Student: The target is a biotin-dependent carboxyltransferase family protein from Burkholderiales, possibly just one domain of it. Its site is a patch of small hydrophobic strand residues edged by polar and charged loops.

The target sequence is MSIEVIRPGALSSFQDLGRGGYQHLGVPANGAMDERAHRLANALVGNAPGEATLEITLTGPTLRFHRAAVIAVCGADLDAWLDEQPLPRERAVVAPVGSTLSFERRRSGVRAYLAVRGGFELAMPMGSASTALRAGYGGHRGRAVRRGDTL

The starting helical minibinder is DEEERERKRREIRRDYAKAMRQAQDNAQDEVRDAKENAPNPEAAIEEIFERLLDEANKLYQKYKQMKRELAQ

This is the structural model for those sequences.
Amino acid sequence: MSIEVIRPGALSSFQDLGRGGYQHLGVPANGAMDERAHRLANALVGNAPGEATLEITLTGPTLRFHRAAVIAVCGADLDAWLDEQPLPRERAVVAPVGSTLSFERRRSGVRAYLAVRGGFELAMPMGSASTALRAGYGGHRGRAVRRGDTL
Amino acid sequence: DEEERERKRREIRRDYAKAMRQAQDNAQDEVRDAKENAPNPEAAIEEIFERLLDEANKLYQKYKQMKRELAQ
Repeated sequence: MSIEVIRPGALSSFQDLGRGGYQHLGVPANGAMDERAHRLANALVGNAPGEATLEITLTGPTLRFHRAAVIAVCGADLDAWLDEQPLPRERAVVAPVGSTLSFERRRSGVRAYLAVRGGFELAMPMGSASTALRAGYGGHRGRAVRRGDTL
Repeated sequence: DEEERERKRREIRRDYAKAMRQAQDNAQDEVRDAKENAPNPEAAIEEIFERLLDEANKLYQKYKQMKRELAQ
């Protein structure tokens, strides 16, 4: 799957339900801050609830789809658009090949969650794809997305 | 002439949005039916989404082509 980050937004990182079973070793669980929105986004595209979503905080990224994808955006209302059309929240929507998803402004809430049918291709250190931003592992290269990343 | 061209741009955009919404709504209805009635719902749903992706790409390419032709 090939999604190009044209602009990264304020903070967008991959989260699943977190990294259980290792807290006794000082490993934080991480995971989606709004588990309900995360689970809903996955359910709308037919993913298992443990699949990673892109957790989008405050201002969202601009993403170009190099392959058609079924997507859903849940949680905060960040005024999502797919090219020249508003993206309806909390329903499955097709992003055709060559289309661009953007988030124009924050209308309500703090975090939105982007799910893609089939999930993202991410490593699973200690059983989770969640991004541990301070430690630098999980998700995409252990960090928030940046301009030019391919997801 | 420029006003007419802008009216046609709005019409092309509106027609595309309507066709895409209809395709997505039809797929949603099919998924609902597959969950309730299909002998293998997961396989049926996969096929429904594959068809939707193909249809959506065709609608999008037609939309882009119509915009290009109007700009000429």

Tutor: Every structure and outcome here is computed, with no experimental check. Changes are always in the binder, and each mutant is compared with the template, our best design so far.

Student: N57, in the second helix, hydrogen-bonds to the backbone of target V97. Should I prioritize N57->E?

Tutor: No, predicted binding falls sharply. E57 finds no steady partner, and binder Y60 loses target D83 and S99, though some polar contacts form elsewhere. Glutamate probably cannot replace the short amide, which can donate a hydrogen bond.

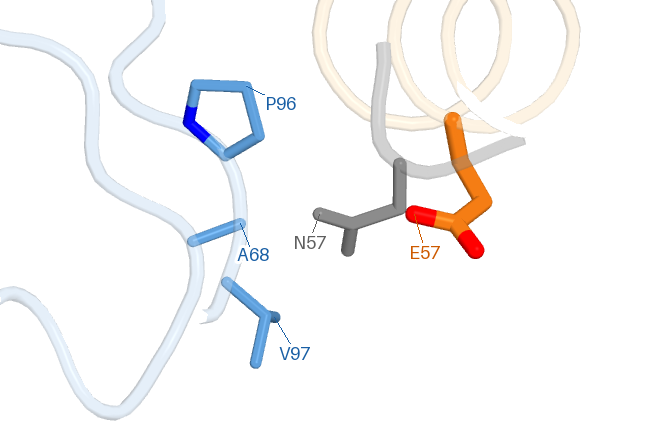
N57->E near target A68, P96 and V97, with the old side chain gray, the new orange and the target blue. Only one of the repeated predictions is pictured each time, with dashes for its possible hydrogen bonds; the text counts only contacts that most of the models share.

Student: Y60 hydrogen-bonds to target D83 and covers P96, G98 and S99. L52 meets target V94, R13 grazes E84 and Q85, and Q61 grazes V97. Tighter or looser after R13->I/L52->F/Y60->A/Q61->L?

Tutor: Much looser, as modelled, with no reliable placement. Losing the tyrosine ring may hurt, but these changes cannot be separated.

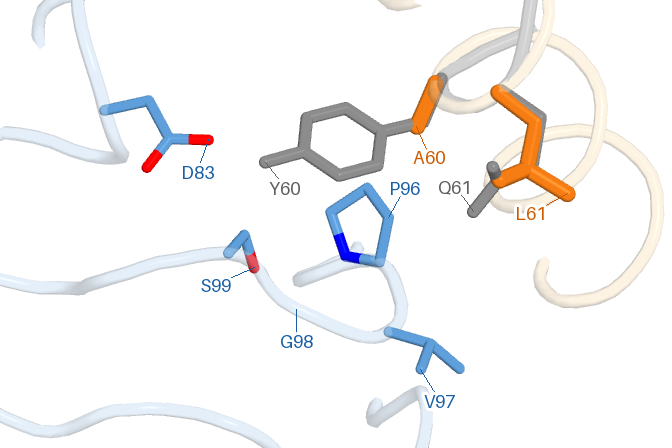
Y60->A/Q61->L overlaid on the template's pose, near target D83, P96 and V97.

Student: M20, in the first helix, brushes target P96. Would M20->H be worth keeping?

Tutor: No, predicted binding declines. H20 hydrogen-bonds to the backbone of target V94, but a polar ring may suit this greasy spot less than flexible methionine.

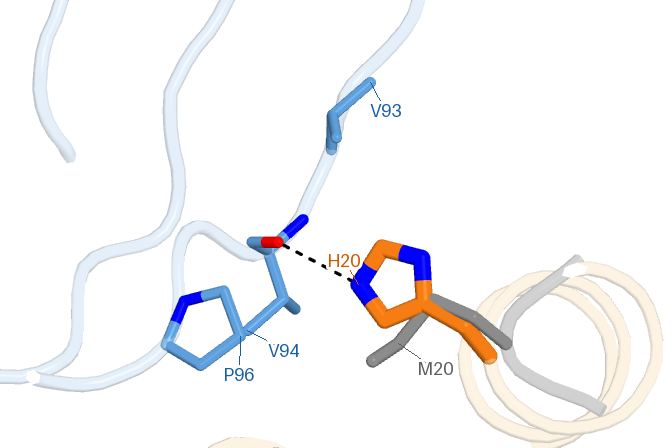
M20->H beside target V93, V94 and P96.

Student: L53 rests on target A68, A69, V70 and V94. Does L53->Y deserve priority?

Tutor: Yes, predicted binding rises, making this the template. Y53 keeps those partners, its broad ring perhaps covering them better. Binder M20 settles onto target P96 and binder Q24 onto V94. Target R91, however, loses its salt bridge with binder D25 and lies near binder R21, a like charge.

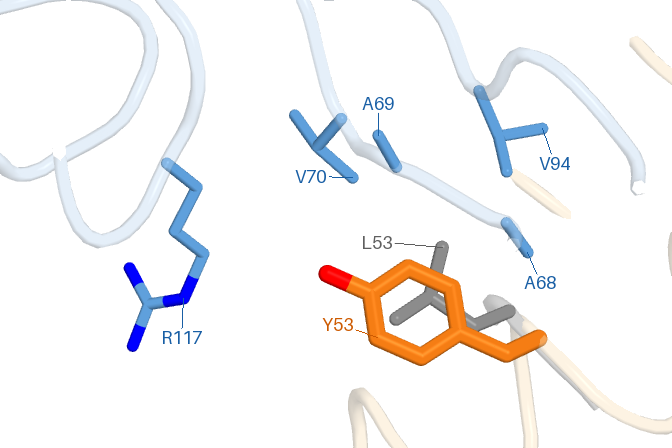
L53->Y against target A68, A69, V70 and V94.

Student: Y16 skims target Q85 and P96, M20 contacts P96, E46 pairs with R117, and Y63 hydrogen-bonds to E84. Tighter or looser with Y16->P/M20->V/E46->L/Y63->L?

Tutor: Far looser in prediction, without a dependable pose. Two polar partners disappear and proline may disturb the helix, so the cause is uncertain.

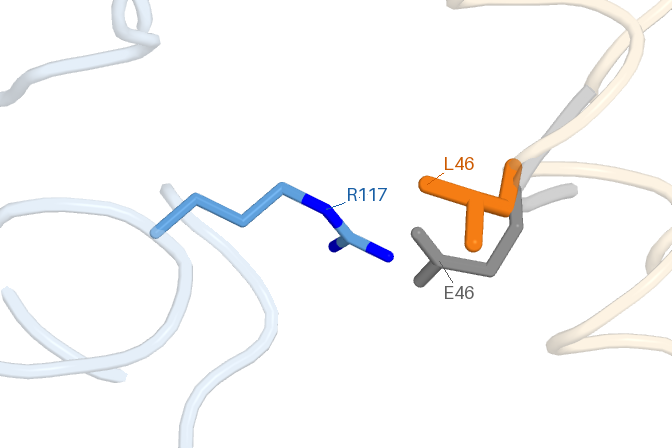
E46->L overlaid on the template's pose, near target R117.

Student: D15 has no steady partner, A17 brushes target Q85, and R21 neighbors R91. Q24 lies on target V93 and V94, hydrogen-bonding to the latter's backbone. Is D15->S/A17->P/R21->Q/Q24->L worth keeping?

Tutor: Yes, predicted binding improves, and all these changes enter the template. L24 spans target A92, V93 and V94, P17 meets Q85, Q21 removes the like-charge pairing, and S15 stays unengaged. Binder M20 gains target V94 as Y53 loses it, and binder Y63 gains Q85. Better hydrophobic fit is plausible, but no change earns individual credit.

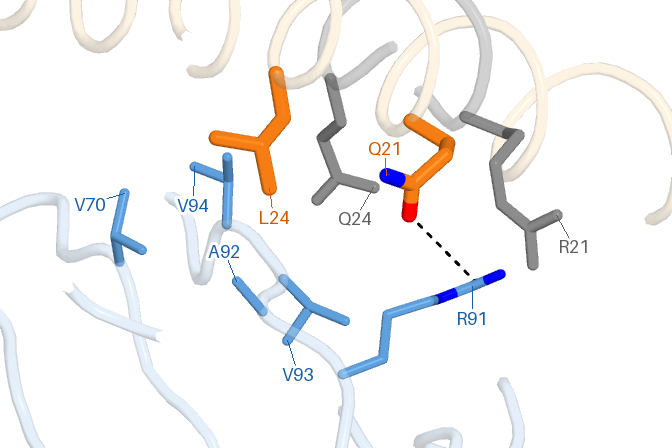
Q24->L/R21->Q beside target R91, A92, V93 and V94.

Student: R13 now makes a backbone hydrogen bond with target Q85, and F49 lies against V70 and R117. With L24 and Y60 placed as before, should I prioritize R13->I/L24->M/F49->L/Y60->R?

Tutor: No, predicted binding drops steeply and the placement is uncertain. Removing two aromatic rings may cost too much packing.

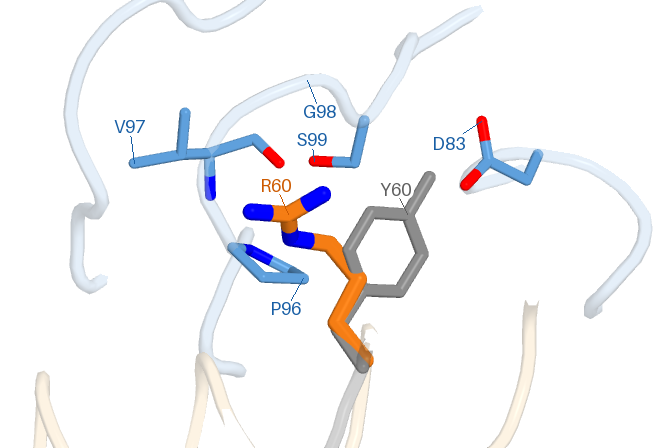
Y60->R overlaid on the template's pose, near target D83 and P96.

Student: Q28 grazes target L44 and A92, and K67 forms a salt bridge with E84. Tighter or looser after R13->S/Q28->E/Y60->E/K67->R?

Tutor: Much looser by prediction, with no trustworthy pose. E60 would put an acid beside target D83, one possible cause.

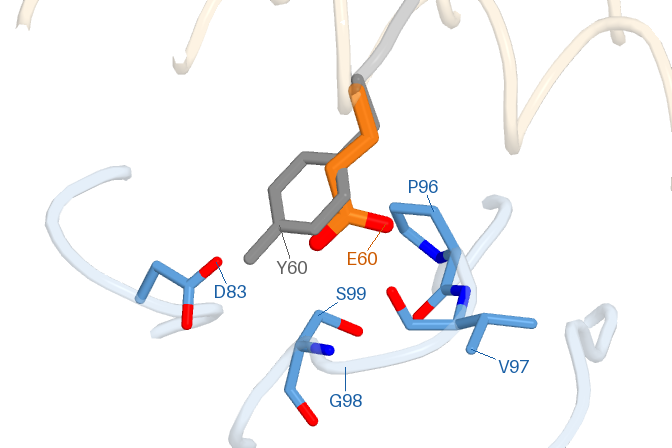
Y60->E overlaid on the template's pose, near target D83 and S99.

Student: N57 both touches and hydrogen-bonds to target V97. Would Q28->R/N57->S/Y60->R/K67->E be worth adopting?

Tutor: No, computed binding declines greatly, and no convincing complex emerges. Serine may not reach target V97, and E67 could repel target E84.

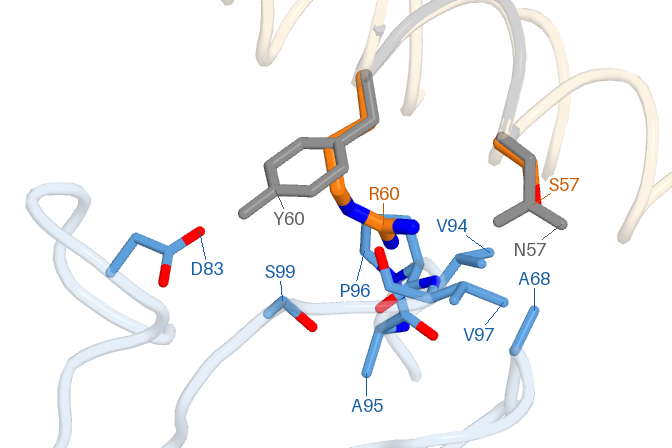
Y60->R/N57->S overlaid on the template's pose, near target D83 and V97.

Student: A56, like L24, touches target V94, while Y53 covers A68, A69 and V70. Should I prioritize L24->I/Y53->H/A56->K/N57->H?

Tutor: No, predicted binding falls a long way, with no secure pose. Lysine may crowd alanine's hydrophobic niche, though the other changes could matter too.

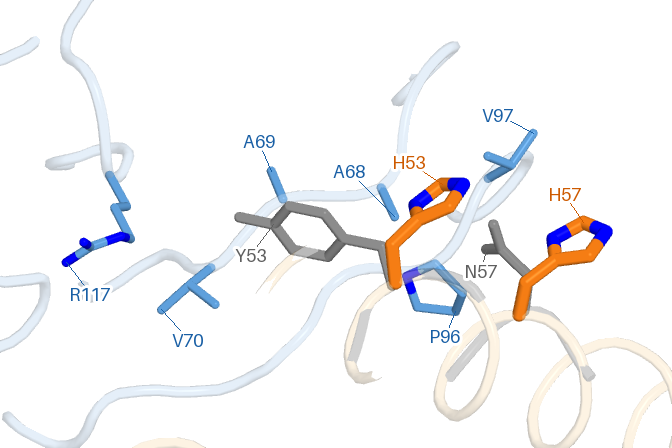
Y53->H/N57->H overlaid on the template's pose, near target A68, V70 and V97.

Student: L52 sits against target V94. Tighter or looser with L52->F alone?

Tutor: Far looser, as predicted here. F52 touches target V70 and V94, but binder F49 loses V70, A56 loses V94 and P17 loses Q85. The extra bulk seems to displace its neighbors.

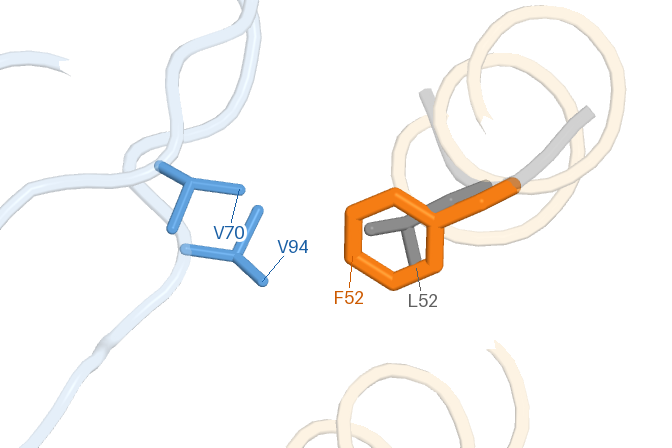
L52->F against target V70 and V94.

Student: R13 and P17 meet target Q85, while F49 and Y53 share V70. Is R13->I/P17->K/F49->I/Y53->E worth keeping?

Tutor: No, modelled binding declines sharply, leaving the pose unresolved. Burying glutamate against the target's alanines and valine would probably be costly.

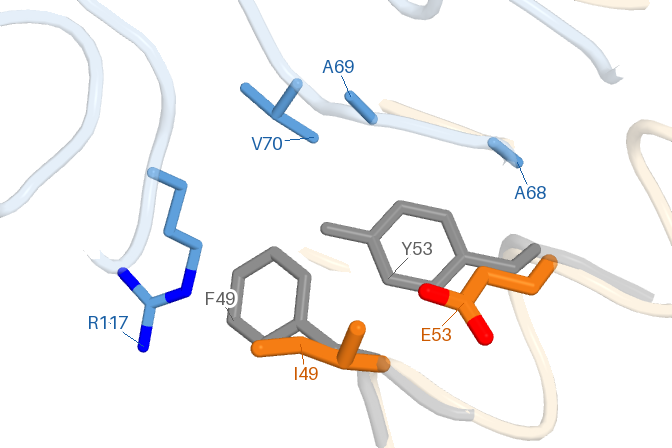
Y53->E/F49->I overlaid on the template's pose, near target A68, V70 and R117.

Student: Q21 only brushes target R91 and A92. Does Q21->M/Y53->L/N57->D/Y60->F deserve priority?

Tutor: No, predicted binding plunges, without a reliable placement. This undoes the favorable Y53 and removes hydrogen-bond donors facing target V97 and D83; any of these may contribute.

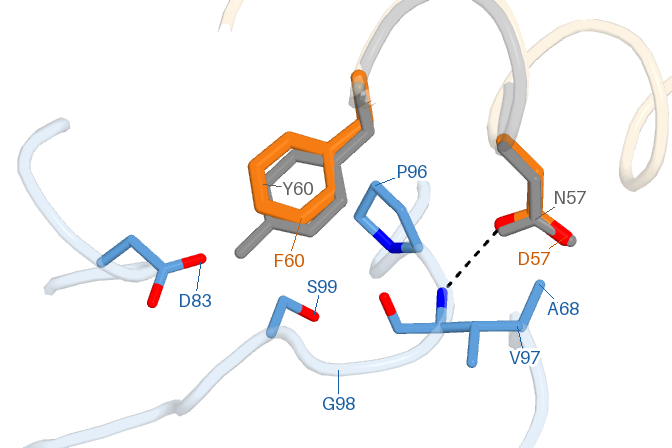
Y60->F/N57->D near target D83, P96 and V97.

Student: F49, A56 and Y60 touch target V70, V94 and P96 respectively. Tighter or looser after Q21->R/F49->Q/A56->V/Y60->A?

Tutor: Much looser in the prediction, with no settled pose. Again both rings go, plausibly leaving hydrophobic surface uncovered.

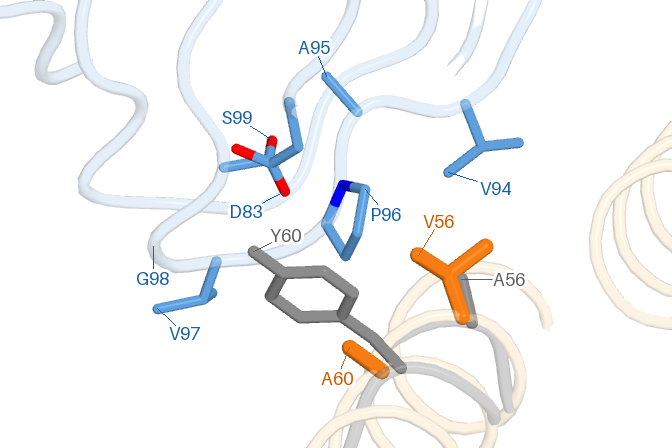
Y60->A/A56->V overlaid on the template's pose, near target D83, V94 and P96.

Student: Would Q21->R alone, beside target R91, be worth keeping?

Tutor: Not especially; predicted binding hardly changes, so the template keeps Q21. The like-charge pairing returns at little apparent cost, suggesting that R21->Q was not the main source of the earlier gain.

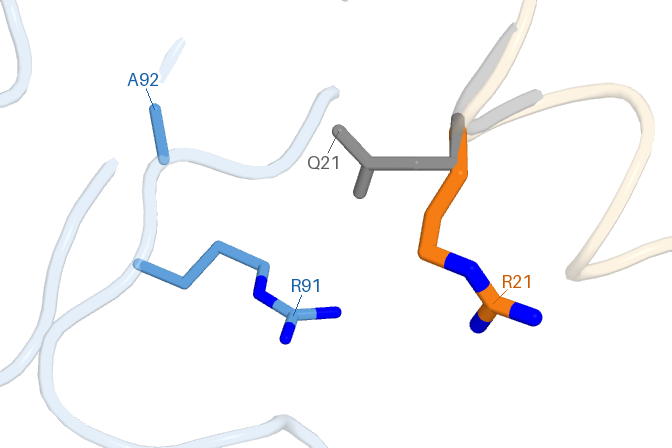
Q21->R beside target R91 and A92.

Student: F49, Y53, A56 and N57 line the second helix, facing target V70, V94 and V97. Should I prioritize F49->D/Y53->V/A56->Y/N57->T?

Tutor: No, predicted binding falls heavily, and the binder shifts to another pose. D49 meets target V110 and pairs with R111, V53 touches R106, Y56 reaches L58 and T59, and binder T57 has no steady partner. The altered face presumably no longer matches the original site.

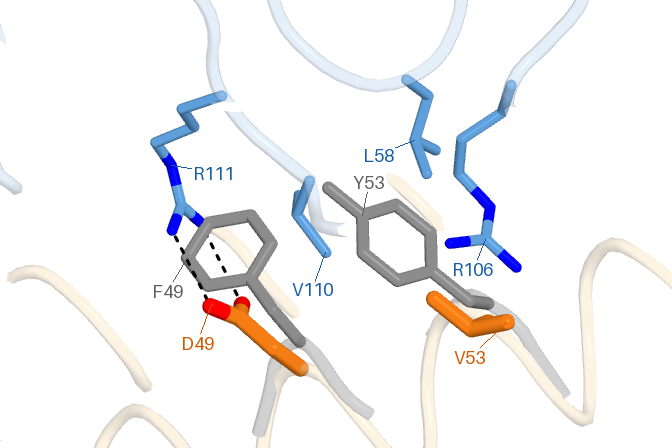
Y53->V/F49->D near target L58, R106, V110 and R111, with the old binder overlaid on the new pose.

Student: L24 spans target A92 through V94, with Q21 near R91. Tighter or looser with Q21->E/L24->K/F49->M/Y60->M?

Tutor: Far looser, computationally, with no credible pose. Charge on that hydrophobic stretch and the loss of both rings are possible causes.

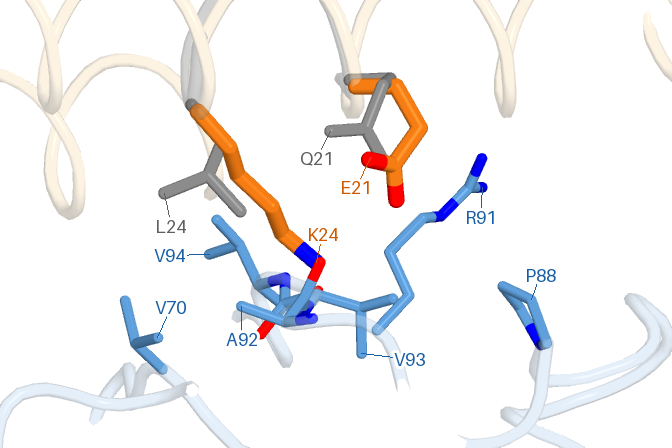
L24->K/Q21->E overlaid on the template's pose, near target R91, V93 and V94.

Student: F49 contacts target V70 and R117. Is F49->H worth keeping?

Tutor: No, predicted binding declines greatly. H49 still touches target R117 and adds a hydrogen bond to it, but loses V70, while binder M20 loses V94. Hydrophobic coverage appears to matter more than the new bond.

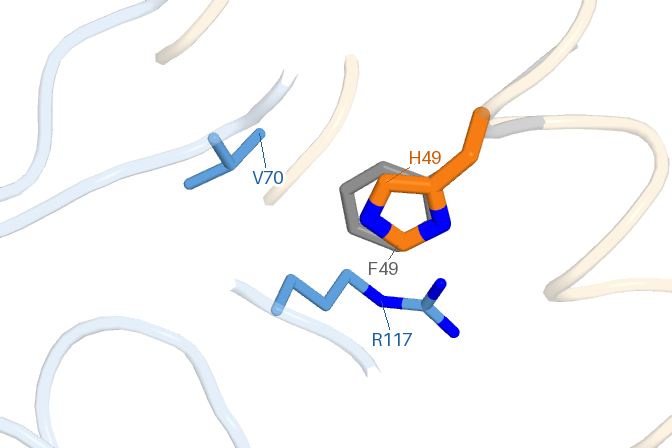
F49->H beside target V70 and R117.

Student: Which design comes out best?

Tutor: The one carrying D15->S/A17->P/R21->Q/Q24->L/L53->Y, predicted to bind far better than the start, with a confidently modelled interface.

Its sequence is DEEERERKRREIRRSYPKAMQQALDNAQDEVRDAKENAPNPEAAIEEIFERLYDEANKLYQKYKQMKRELAQ

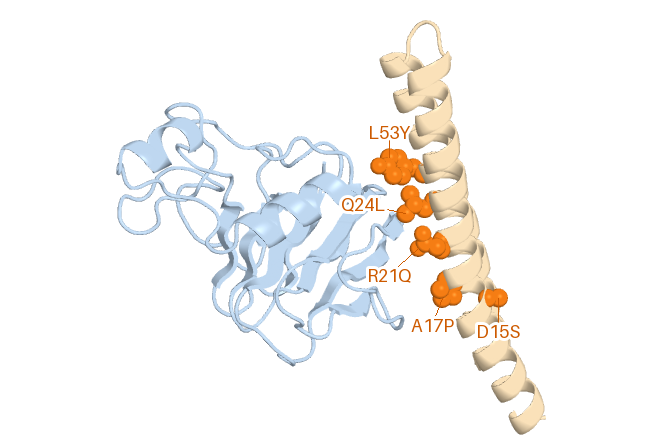
The final complex, with the target pale blue, the binder pale orange and side chains differing from the start as orange spheres.

Student: What does this target want from a binder?

Tutor: The predictions favor a closely fitted hydrophobic center. Binder F49 and Y53 supply broad rings over target V70, while M20, L24, L52 and the small A56 surround target V94. At the polar edge, binder N57 offers an amide to the backbone of target V97, and Y63 and K67 engage target E84. Binder Y60 combines a ring on target P96 with a hydrogen bond to D83; every mutant replacing it fares much worse, though it is never changed alone.

The predictions disfavor histidine at binder positions 20 and 49, phenylalanine's bulk at 52 and glutamate at 57, while 21 accepts glutamine or arginine. Here, a new hydrogen bond seems a poor trade for well-fitted hydrophobic packing.